Side-chain variants of a minibinder against an ApaG domain

The site on this ApaG domain from Verrucomicrobiota is a face of β-strands bordered by loops, where aliphatic and aromatic side chains lie beside charged and hydroxyl-bearing ones. A binder must cover the nonpolar surface without leaving the polar groups short of partners.

Target sequence: MTPLLRKLEGLTVRVDDVIYMPSLDAPQERPHPFVYFISIKNESDEKVTIRGRKWIVREDDGEVIVVEGDGVVGQSPVIAPGEHFSYNSYHVTRGDSVAEGAFFGETEDGDWVFTRIPEFQLKVPGWA

Starting design, a helical minibinder of 94 residues: DEEILEELRKILKRLEKKMEELFGPEEKWVSPSKMGERHGSLGRFFHFLRLAIKNILSGKIKPENAKEVMEKVEKQAKKNPEIYKVFLEIVKNN

Computed backbone of the complex, before any changes:
Amino acid sequence: MTPLLRKLEGLTVRVDDVIYMPSLDAPQERPHPFVYFISIKNESDEKVTIRGRKWIVREDDGEVIVVEGDGVVGQSPVIAPGEHFSYNSYHVTRGDSVAEGAFFGETEDGDWVFTRIPEFQLKVPGWA
Amino acid sequence: DEEILEELRKILKRLEKKMEELFGPEEKWVSPSKMGERHGSLGRFFHFLRLAIKNILSGKIKPENAKEVMEKVEKQAKKNPEIYKVFLEIVKNN
Repeated sequence: MTPLLRKLEGLTVRVDDVIYMPSLDAPQERPHPFVYFISIKNESDEKVTIRGRKWIVREDDGEVIVVEGDGVVGQSPVIAPGEHFSYNSYHVTRGDSVAEGAFFGETEDGDWVFTRIPEFQLKVPGWA
Repeated sequence: DEEILEELRKILKRLEKKMEELFGPEEKWVSPSKMGERHGSLGRFFHFLRLAIKNILSGKIKPENAKEVMEKVEKQAKKNPEIYKVFLEIVKNN
């Protein structure tokens, strides 16, 4: 039987902050980097290992960029009940954008689970 | 604002010295992703802190916004005790 992907109630994501961080290394076509800080909190009774993520970034001009892969920043964090995992990373954008996504994980019992990343705005400051 | 910029120049020197101790020579400080792969949360965070300070000093982040950026960075450092201990050594140890 192929395991189903279910939402894990109590596994939640908070976007703690987003900081516009201009960089000389950003590509010319997406010159606006945003550093984001994420906390994944486990208020369920299931221990979960985060195995992957998918990001969807919608540019105001209509372009959609999908970023997905294994792990989170090169790690597969294990989050026990009552614990959290926090990290920072970044997206580069053409301009004002909206980001959202999901994390995917595996419980001790072998269930595949997910939690959504709440939508947040990547707004280029007026001085940039 | 010149006083803030001069203090940030001193902090940057301490940060780069500490990064050399923790992560090796500057040519190895390539990206947040690679720093995270090689050095975990410390590598990602301090690469970001260095970028933030350099952007303020170069004028890419205006000096009037520097206080807010640094306060946000400190708030995030507090969430990880290992990061915060090193952060305080860099920022408070003049």

All structures and outcomes here are computed predictions, and none has been measured. Mutations are always in the binder, and each variant is built on, and compared with, the running best.

The first variant is Asn55→Asp/Lys75→Arg. Asn55, in helix 3, rests on target Met21 and hydrogen-bonds to the backbone of Pro22, while Lys75, in helix 4, has no stable partner. What the pair does to predicted binding is essentially nothing, so the starting design stays. Asp55 hydrogen-bonds to target Ser23, and Arg75 takes over the salt bridge to target Asp17 from binder Lys72, which suggests an even exchange of interactions.

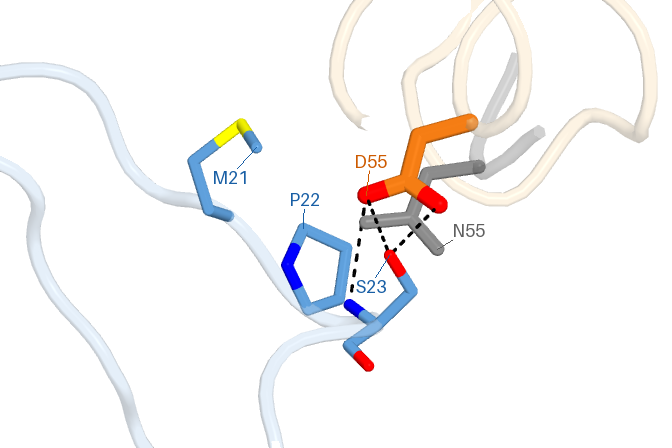
Asn55→Asp, with the old side chain in gray, the new one in orange, and target Met21, Pro22 and Ser23 in blue. Throughout, dashed lines are the polar contacts of just the one model drawn; only those that persist from model to model count as bonds in the text.

Lys60→Glu reverses the charge of a loop residue that lies against target Pro22 and Leu24. With glutamate present, the binder's hold is predicted to loosen, and the mutation is dropped. No reliable bound arrangement emerges. Added negative charge may suit this generally acidic target poorly.

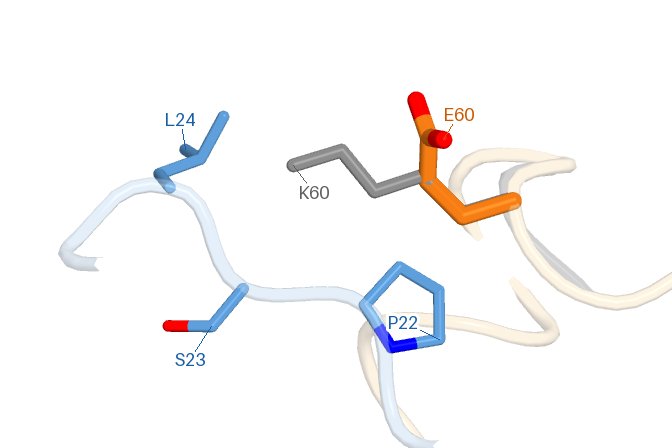
Lys60→Glu, overlaid on the earlier pose, beside target Pro22, Ser23 and Leu24.

Phe48→Leu/Ile61→Leu/Lys62→Met alters helix 3 and the following loop. Phe48 sits among target Ile19, Met21, Val35 and Phe37, Ile61 meets target Met21, and Lys62 grazes target Trp127. The computed consequence is worse binding, and the variant is set aside. Its placement is uncertain. Leucine may underfill the hydrophobic patch that the ring covers, although the other mutations could contribute.

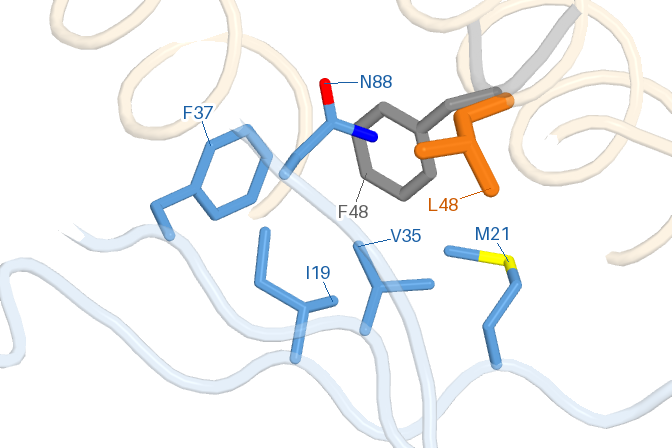
Phe48→Leu, overlaid on the earlier pose, among target Ile19, Met21, Val35 and Phe37.

Phe48→Arg/Lys62→Arg/Lys79→Gly changes the same ring and loop lysine, along with Lys79 of helix 4, which forms a salt bridge with target Asp16 close to the like charge of Arg14. In predicted binding, the advantage goes to the running best. The variant has no dependable pose. A charge on the nonpolar patch and a helix-destabilizing glycine are both plausible costs.

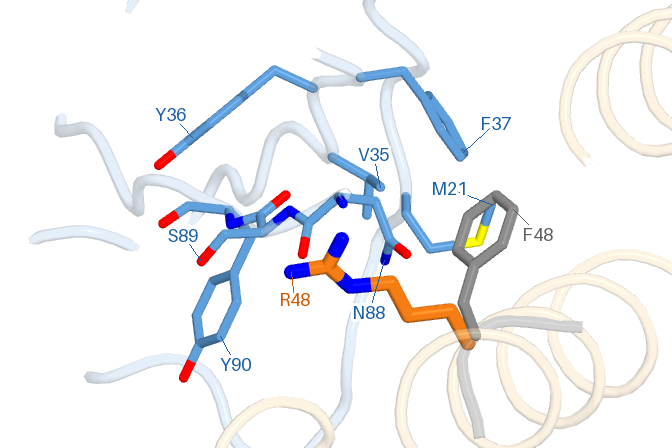
Phe48→Arg, overlaid on the earlier pose, near target Met21, Val35, Phe37 and Tyr90.

Phe48→Leu/Ile61→Tyr/Lys79→Glu shrinks the residue on the hydrophobic patch, enlarges a neighbor of target Met21 and reverses the charge facing target Asp16. The combination likely disfavors complex formation in the model and is not kept. Its contacts cannot be assigned, but loss of the ring and repulsion from Asp16 could each be responsible.

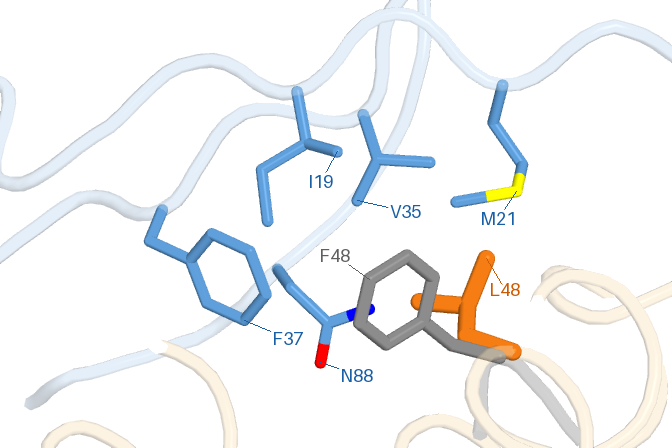
Phe48→Leu, superposed on the earlier pose, with target Ile19, Met21, Val35, Phe37 and Asn88.

Arg44→Met removes a charge from helix 3, where the arginine leans on target Val73. The modelled association seems to deteriorate, and the starting design remains the running best. Although the new geometry is unresolved, the result suggests that a long nonpolar chain cannot replace arginine's charged, hydrogen-bonding tip.

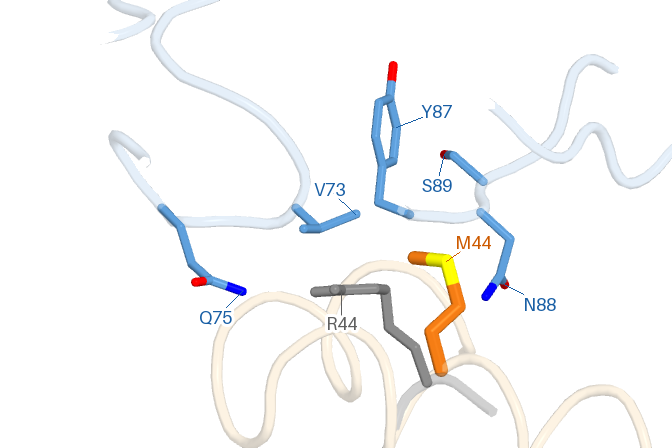
Arg44→Met near target Val73, Gln75, Tyr87, Asn88 and Ser89.

Ser33→Asp/Ser41→Val/Asn55→Asp replaces serines in helices 2 and 3 that lack lasting contacts, together with the asparagine beside target Met21 and Pro22. Its effect on predicted binding is a large improvement, and it becomes the running best. Asp33 hydrogen-bonds to target Tyr90, Val41 nestles against target Phe85 and Tyr87, and Asp55 bonds to the backbone and side chain of target Ser23. Engaging these aromatic residues probably broadens the interface. The earlier tie involving Asp55 points toward the serine replacements, but no mutation is isolated.

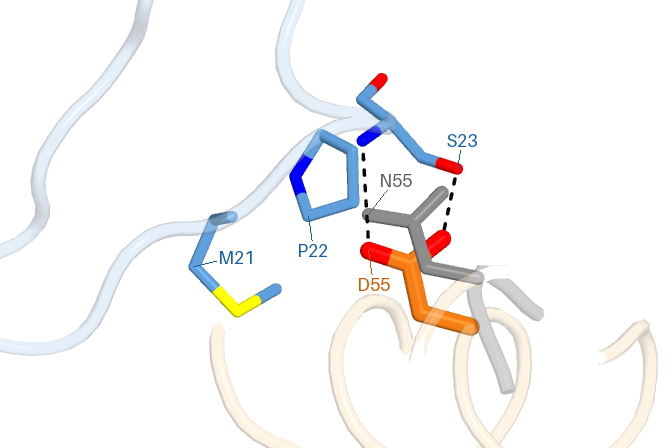
Asn55→Asp beside target Met21, Pro22 and Ser23.

Ala52→Thr/Lys72→His changes a helix 3 alanine touching target Met21 and a helix 4 lysine that lies along target Ile19 and pairs with Asp17. With both mutations present, the hold is expected to loosen greatly, and neither is kept. The binder cannot be placed with confidence. Threonine may crowd the methionine, while the shorter, mostly neutral histidine is unlikely to preserve the salt bridge.

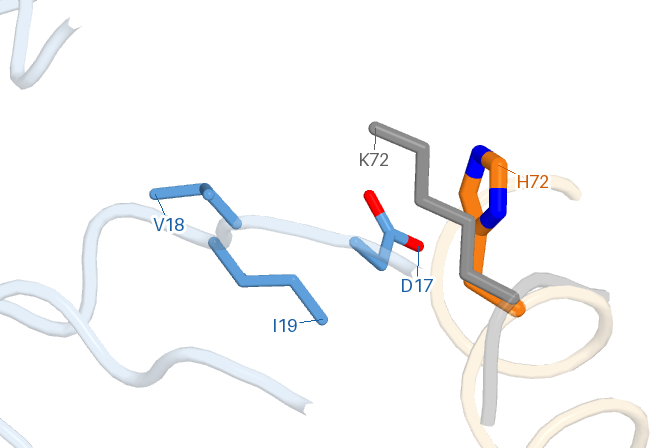
Lys72→His beside target Asp17, Val18 and Ile19.

Val41→Thr/Asp55→Leu affects the valine on target Phe85 and Tyr87 and the aspartate bonded to target Ser23. The predicted consequence is far worse binding, so the running best stands. No trustworthy pose is obtained. Both mutations plausibly mismatch their surroundings, since threonine brings a hydroxyl to aromatic rings and leucine's side chain cannot hydrogen-bond.

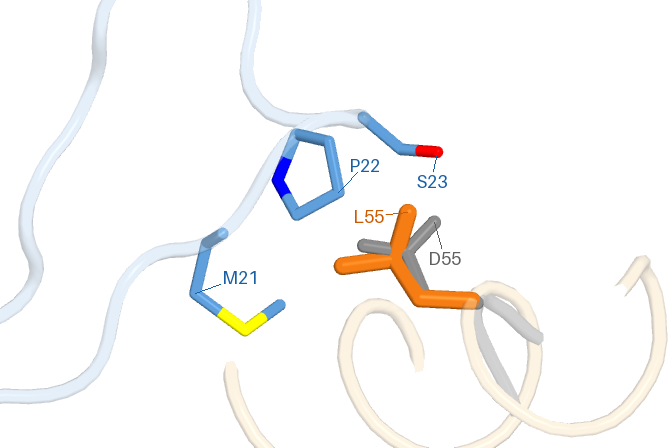
Asp55→Leu, overlaid on the earlier pose, beside target Met21, Pro22 and Ser23.

Val73→Phe enlarges a residue in the binder's helix 4 that has no consistent target contact. The computed comparison favors the running best. The new ring reaches target Ile19 and Phe37, but binder Phe48 trades target Met21 for Leu24, Asn88 and Ser89, and binder Asp33 loses target Tyr90. The extra bulk appears to disturb the existing fit.

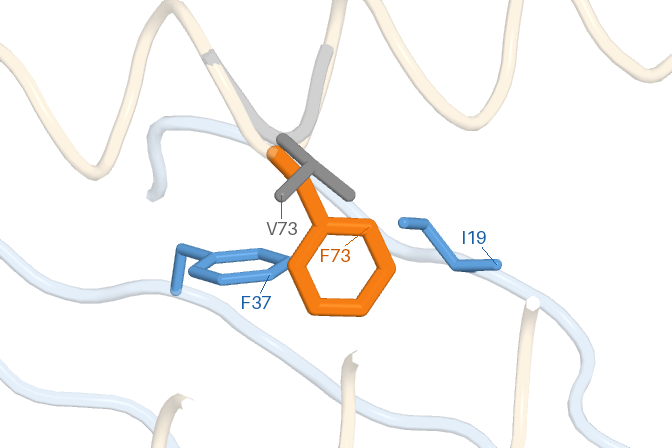
Binder Val73→Phe with target Ile19 and Phe37.

Lys62→Pro changes a loop residue with no persistent partner in the running best. According to the prediction, it likely favors complex formation, and it is carried forward. Pro62 and its neighbor Ile61 both settle against target Trp127, and binder Phe48 picks up contact with target Ile19. Proline may stiffen the loop while offering the indole a nonpolar ring.

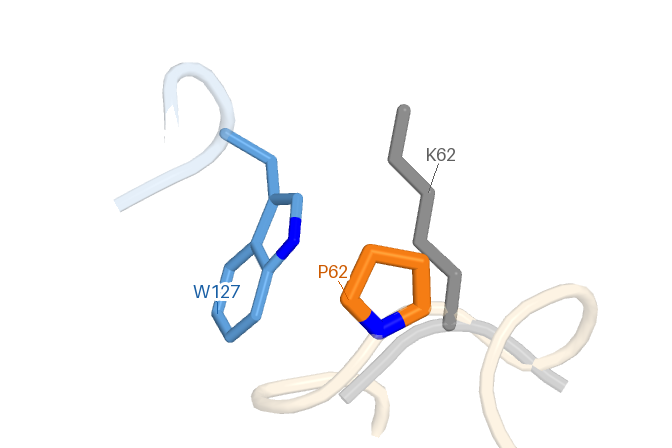
Lys62→Pro beside target Trp127.

Gly40→Ser/Asn65→Trp/Lys72→Asn involves a loop glycine that skims target Gln75, a helix 4 asparagine that brushes target Trp127, and the lysine paired with target Asp17. The modelled association seems to deteriorate sharply, and the variant is discarded. Trp65 meets the target tryptophan, but Asn72 offers a hydrogen bond in place of the salt bridge and no longer reaches target Ile19. Contacts with target Tyr90 and Asn88 are also lost. As with histidine, the missing length and charge at position 72 may matter, though neither variant tests this alone.

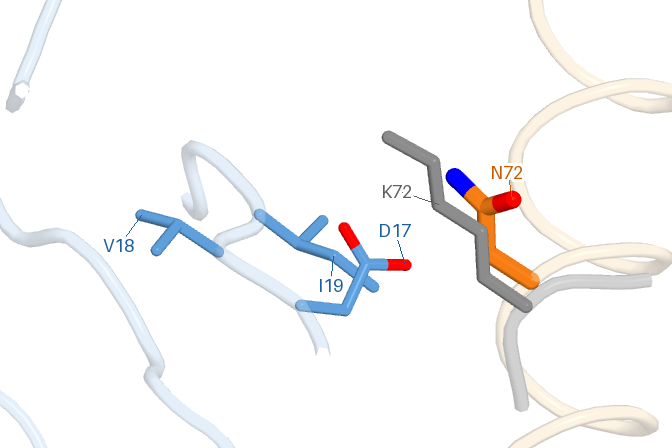
Lys72→Asn beside target Asp17, Val18 and Ile19.

Lys75→Arg, now by itself, replaces the helix 4 lysine that lacks a regular partner. It does essentially nothing to predicted binding and is not retained. Arg75 again bridges to target Asp17 at the expense of binder Lys72. Despite some added contacts nearby, the salt bridge seems merely to change hands.

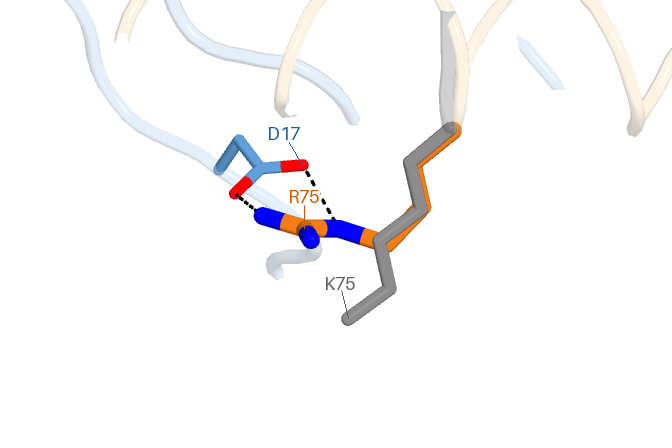
Lys75→Arg beside target Asp17.

Asn65→Leu/Lys79→Asn alters both the asparagine at the fringe of target Trp127 and the lysine paired with target Asp16. Provided both mutations are present, the hold is predicted to tighten, and this variant becomes the running best. Leu65 lies against Trp127, while Asn79 hydrogen-bonds to Asp16 and keeps a backbone hydrogen bond to target His84. Binder Arg44 gains a bond to target Ser89. Better cover of the indole or less repulsion from target Arg14 could explain the gain.

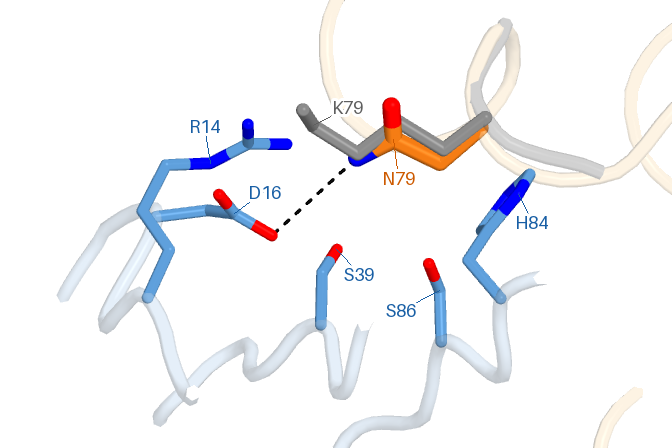
Lys79→Asn among target Arg14, Asp16, Ser39, His84 and Ser86.

Gly36→Ala adds a methyl group in helix 2, where glycine only just reaches target Val73. Against the running best, the computed result is a tie, and glycine stays. Ala36 and binder Val41 now both touch that valine, but the added surface is apparently too small to matter.

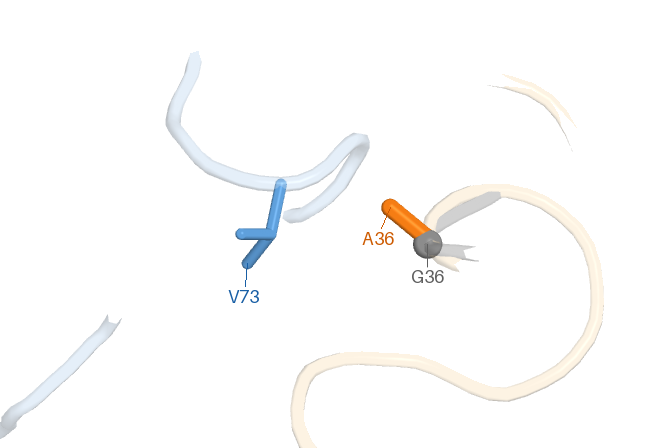
Gly36→Ala beside target Val73.

Asp55→Glu lengthens the side chain that rests on target Pro22 and bonds to Ser23. It likely disfavors complex formation in the model, so aspartate is retained. Glu55 keeps the same hydrogen bonds and also reaches target Met21, so the contacts do not explain the decline. Ordering a more flexible side chain is one possible cost.

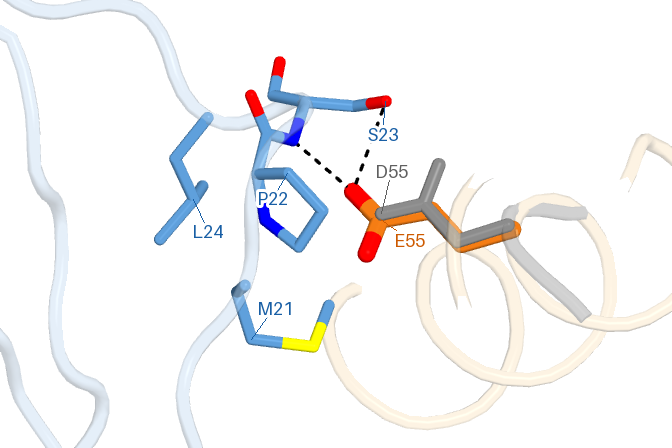
Asp55→Glu beside target Met21, Pro22, Ser23 and Leu24.

Lys60→Met/Val73→Leu/Asn79→Ser changes a lysine now hydrogen-bonded to target Ser23, a valine at the edge of target Ile19, and the asparagine bonded to target Asp16. The predicted association seems to deteriorate severely, and the variant is rejected. Met60 lies on target Pro22 and Ser23 without bonding, and Ser79 keeps only the backbone link to target His84. Leu73 presses on Ile19, while binder Phe48 leaves target Phe37 for Leu24 and Asn88. This echoes Val73→Phe, so crowding may compound the loss of hydrogen bonds.

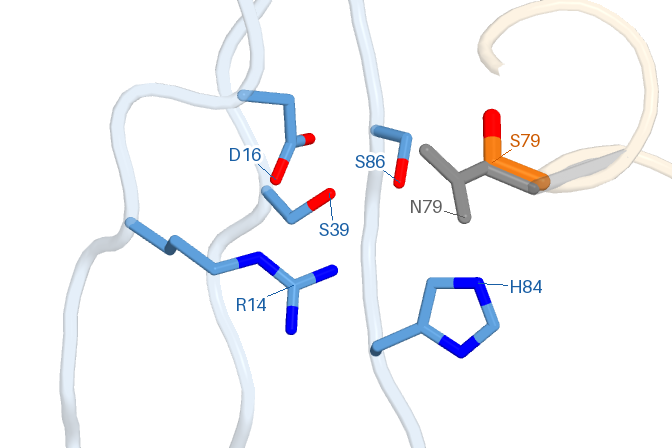
Asn79→Ser among target Arg14, Asp16, Ser39, His84 and Ser86.

Leu51→Val/Pro62→Ser/Leu65→Phe replaces a helix 3 leucine in glancing contact with target Met21 and Leu24, plus the proline and leucine on target Trp127. Its effect is to reduce predicted binding greatly, leaving the running best unchanged. Val51 contacts target Met21, Ser23 and Leu24, and Phe65 still meets the tryptophan, but Ser62 scarcely reaches it. Losing proline is a reasonable suspect, given its benefit as a single mutation.

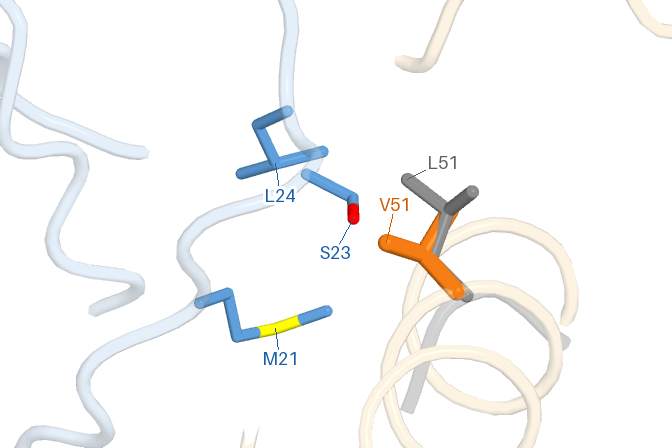
Leu51→Val beside target Met21, Ser23 and Leu24.

The best design overall carries Ser33→Asp/Ser41→Val/Asn55→Asp/Lys62→Pro/Asn65→Leu/Lys79→Asn. It is predicted to bind far better than the starting design, and its interface is modelled with confidence.

Final sequence: DEEILEELRKILKRLEKKMEELFGPEEKWVSPDKMGERHGVLGRFFHFLRLAIKDILSGKIPPELAKEVMEKVEKQAKNNPEIYKVFLEIVKNN

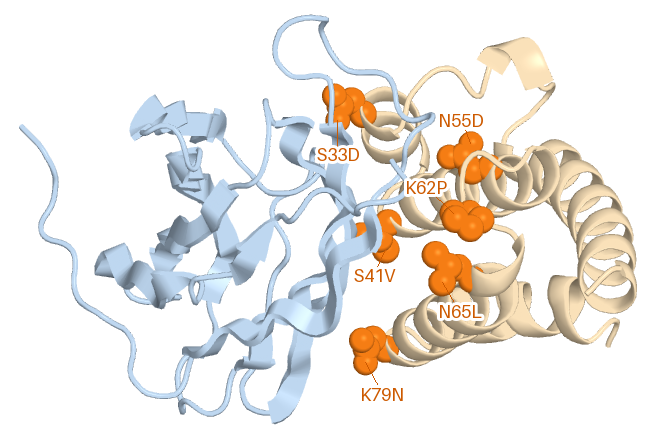
The final complex, with the target in pale blue, the binder in pale orange, and side chains that differ from the start as orange spheres.

The predictions favor a binder with a closely fitted nonpolar center. Its Phe48 covers target Met21, Val35 and Phe37, flanked by Phe45 and Gln76 on target Phe37 and a small Ala52 on target Met21. Nonpolar contacts extend outward through Val41 on target Phe85 and Tyr87, and through Ile61, Pro62 and Leu65 around target Trp127. Among the retained mutations, only the proline shows its benefit in isolation.

Around this center, the favored polar side chains match their partners in length and charge: Asp33 for target Tyr90, Arg44 for target Asn88 and Ser89, Asp55 and Lys60 for target Ser23, Lys72 for target Asp17, and a neutral Asn79 for target Asp16. Single mutations argue against glutamate at binder position 55 or 60, methionine at 44 and phenylalanine at 73. Combined mutations warn, less directly, against replacing Phe48 or Lys72. Added contacts bring no predicted gain where they displace Phe48 or compete for a partner that is already engaged.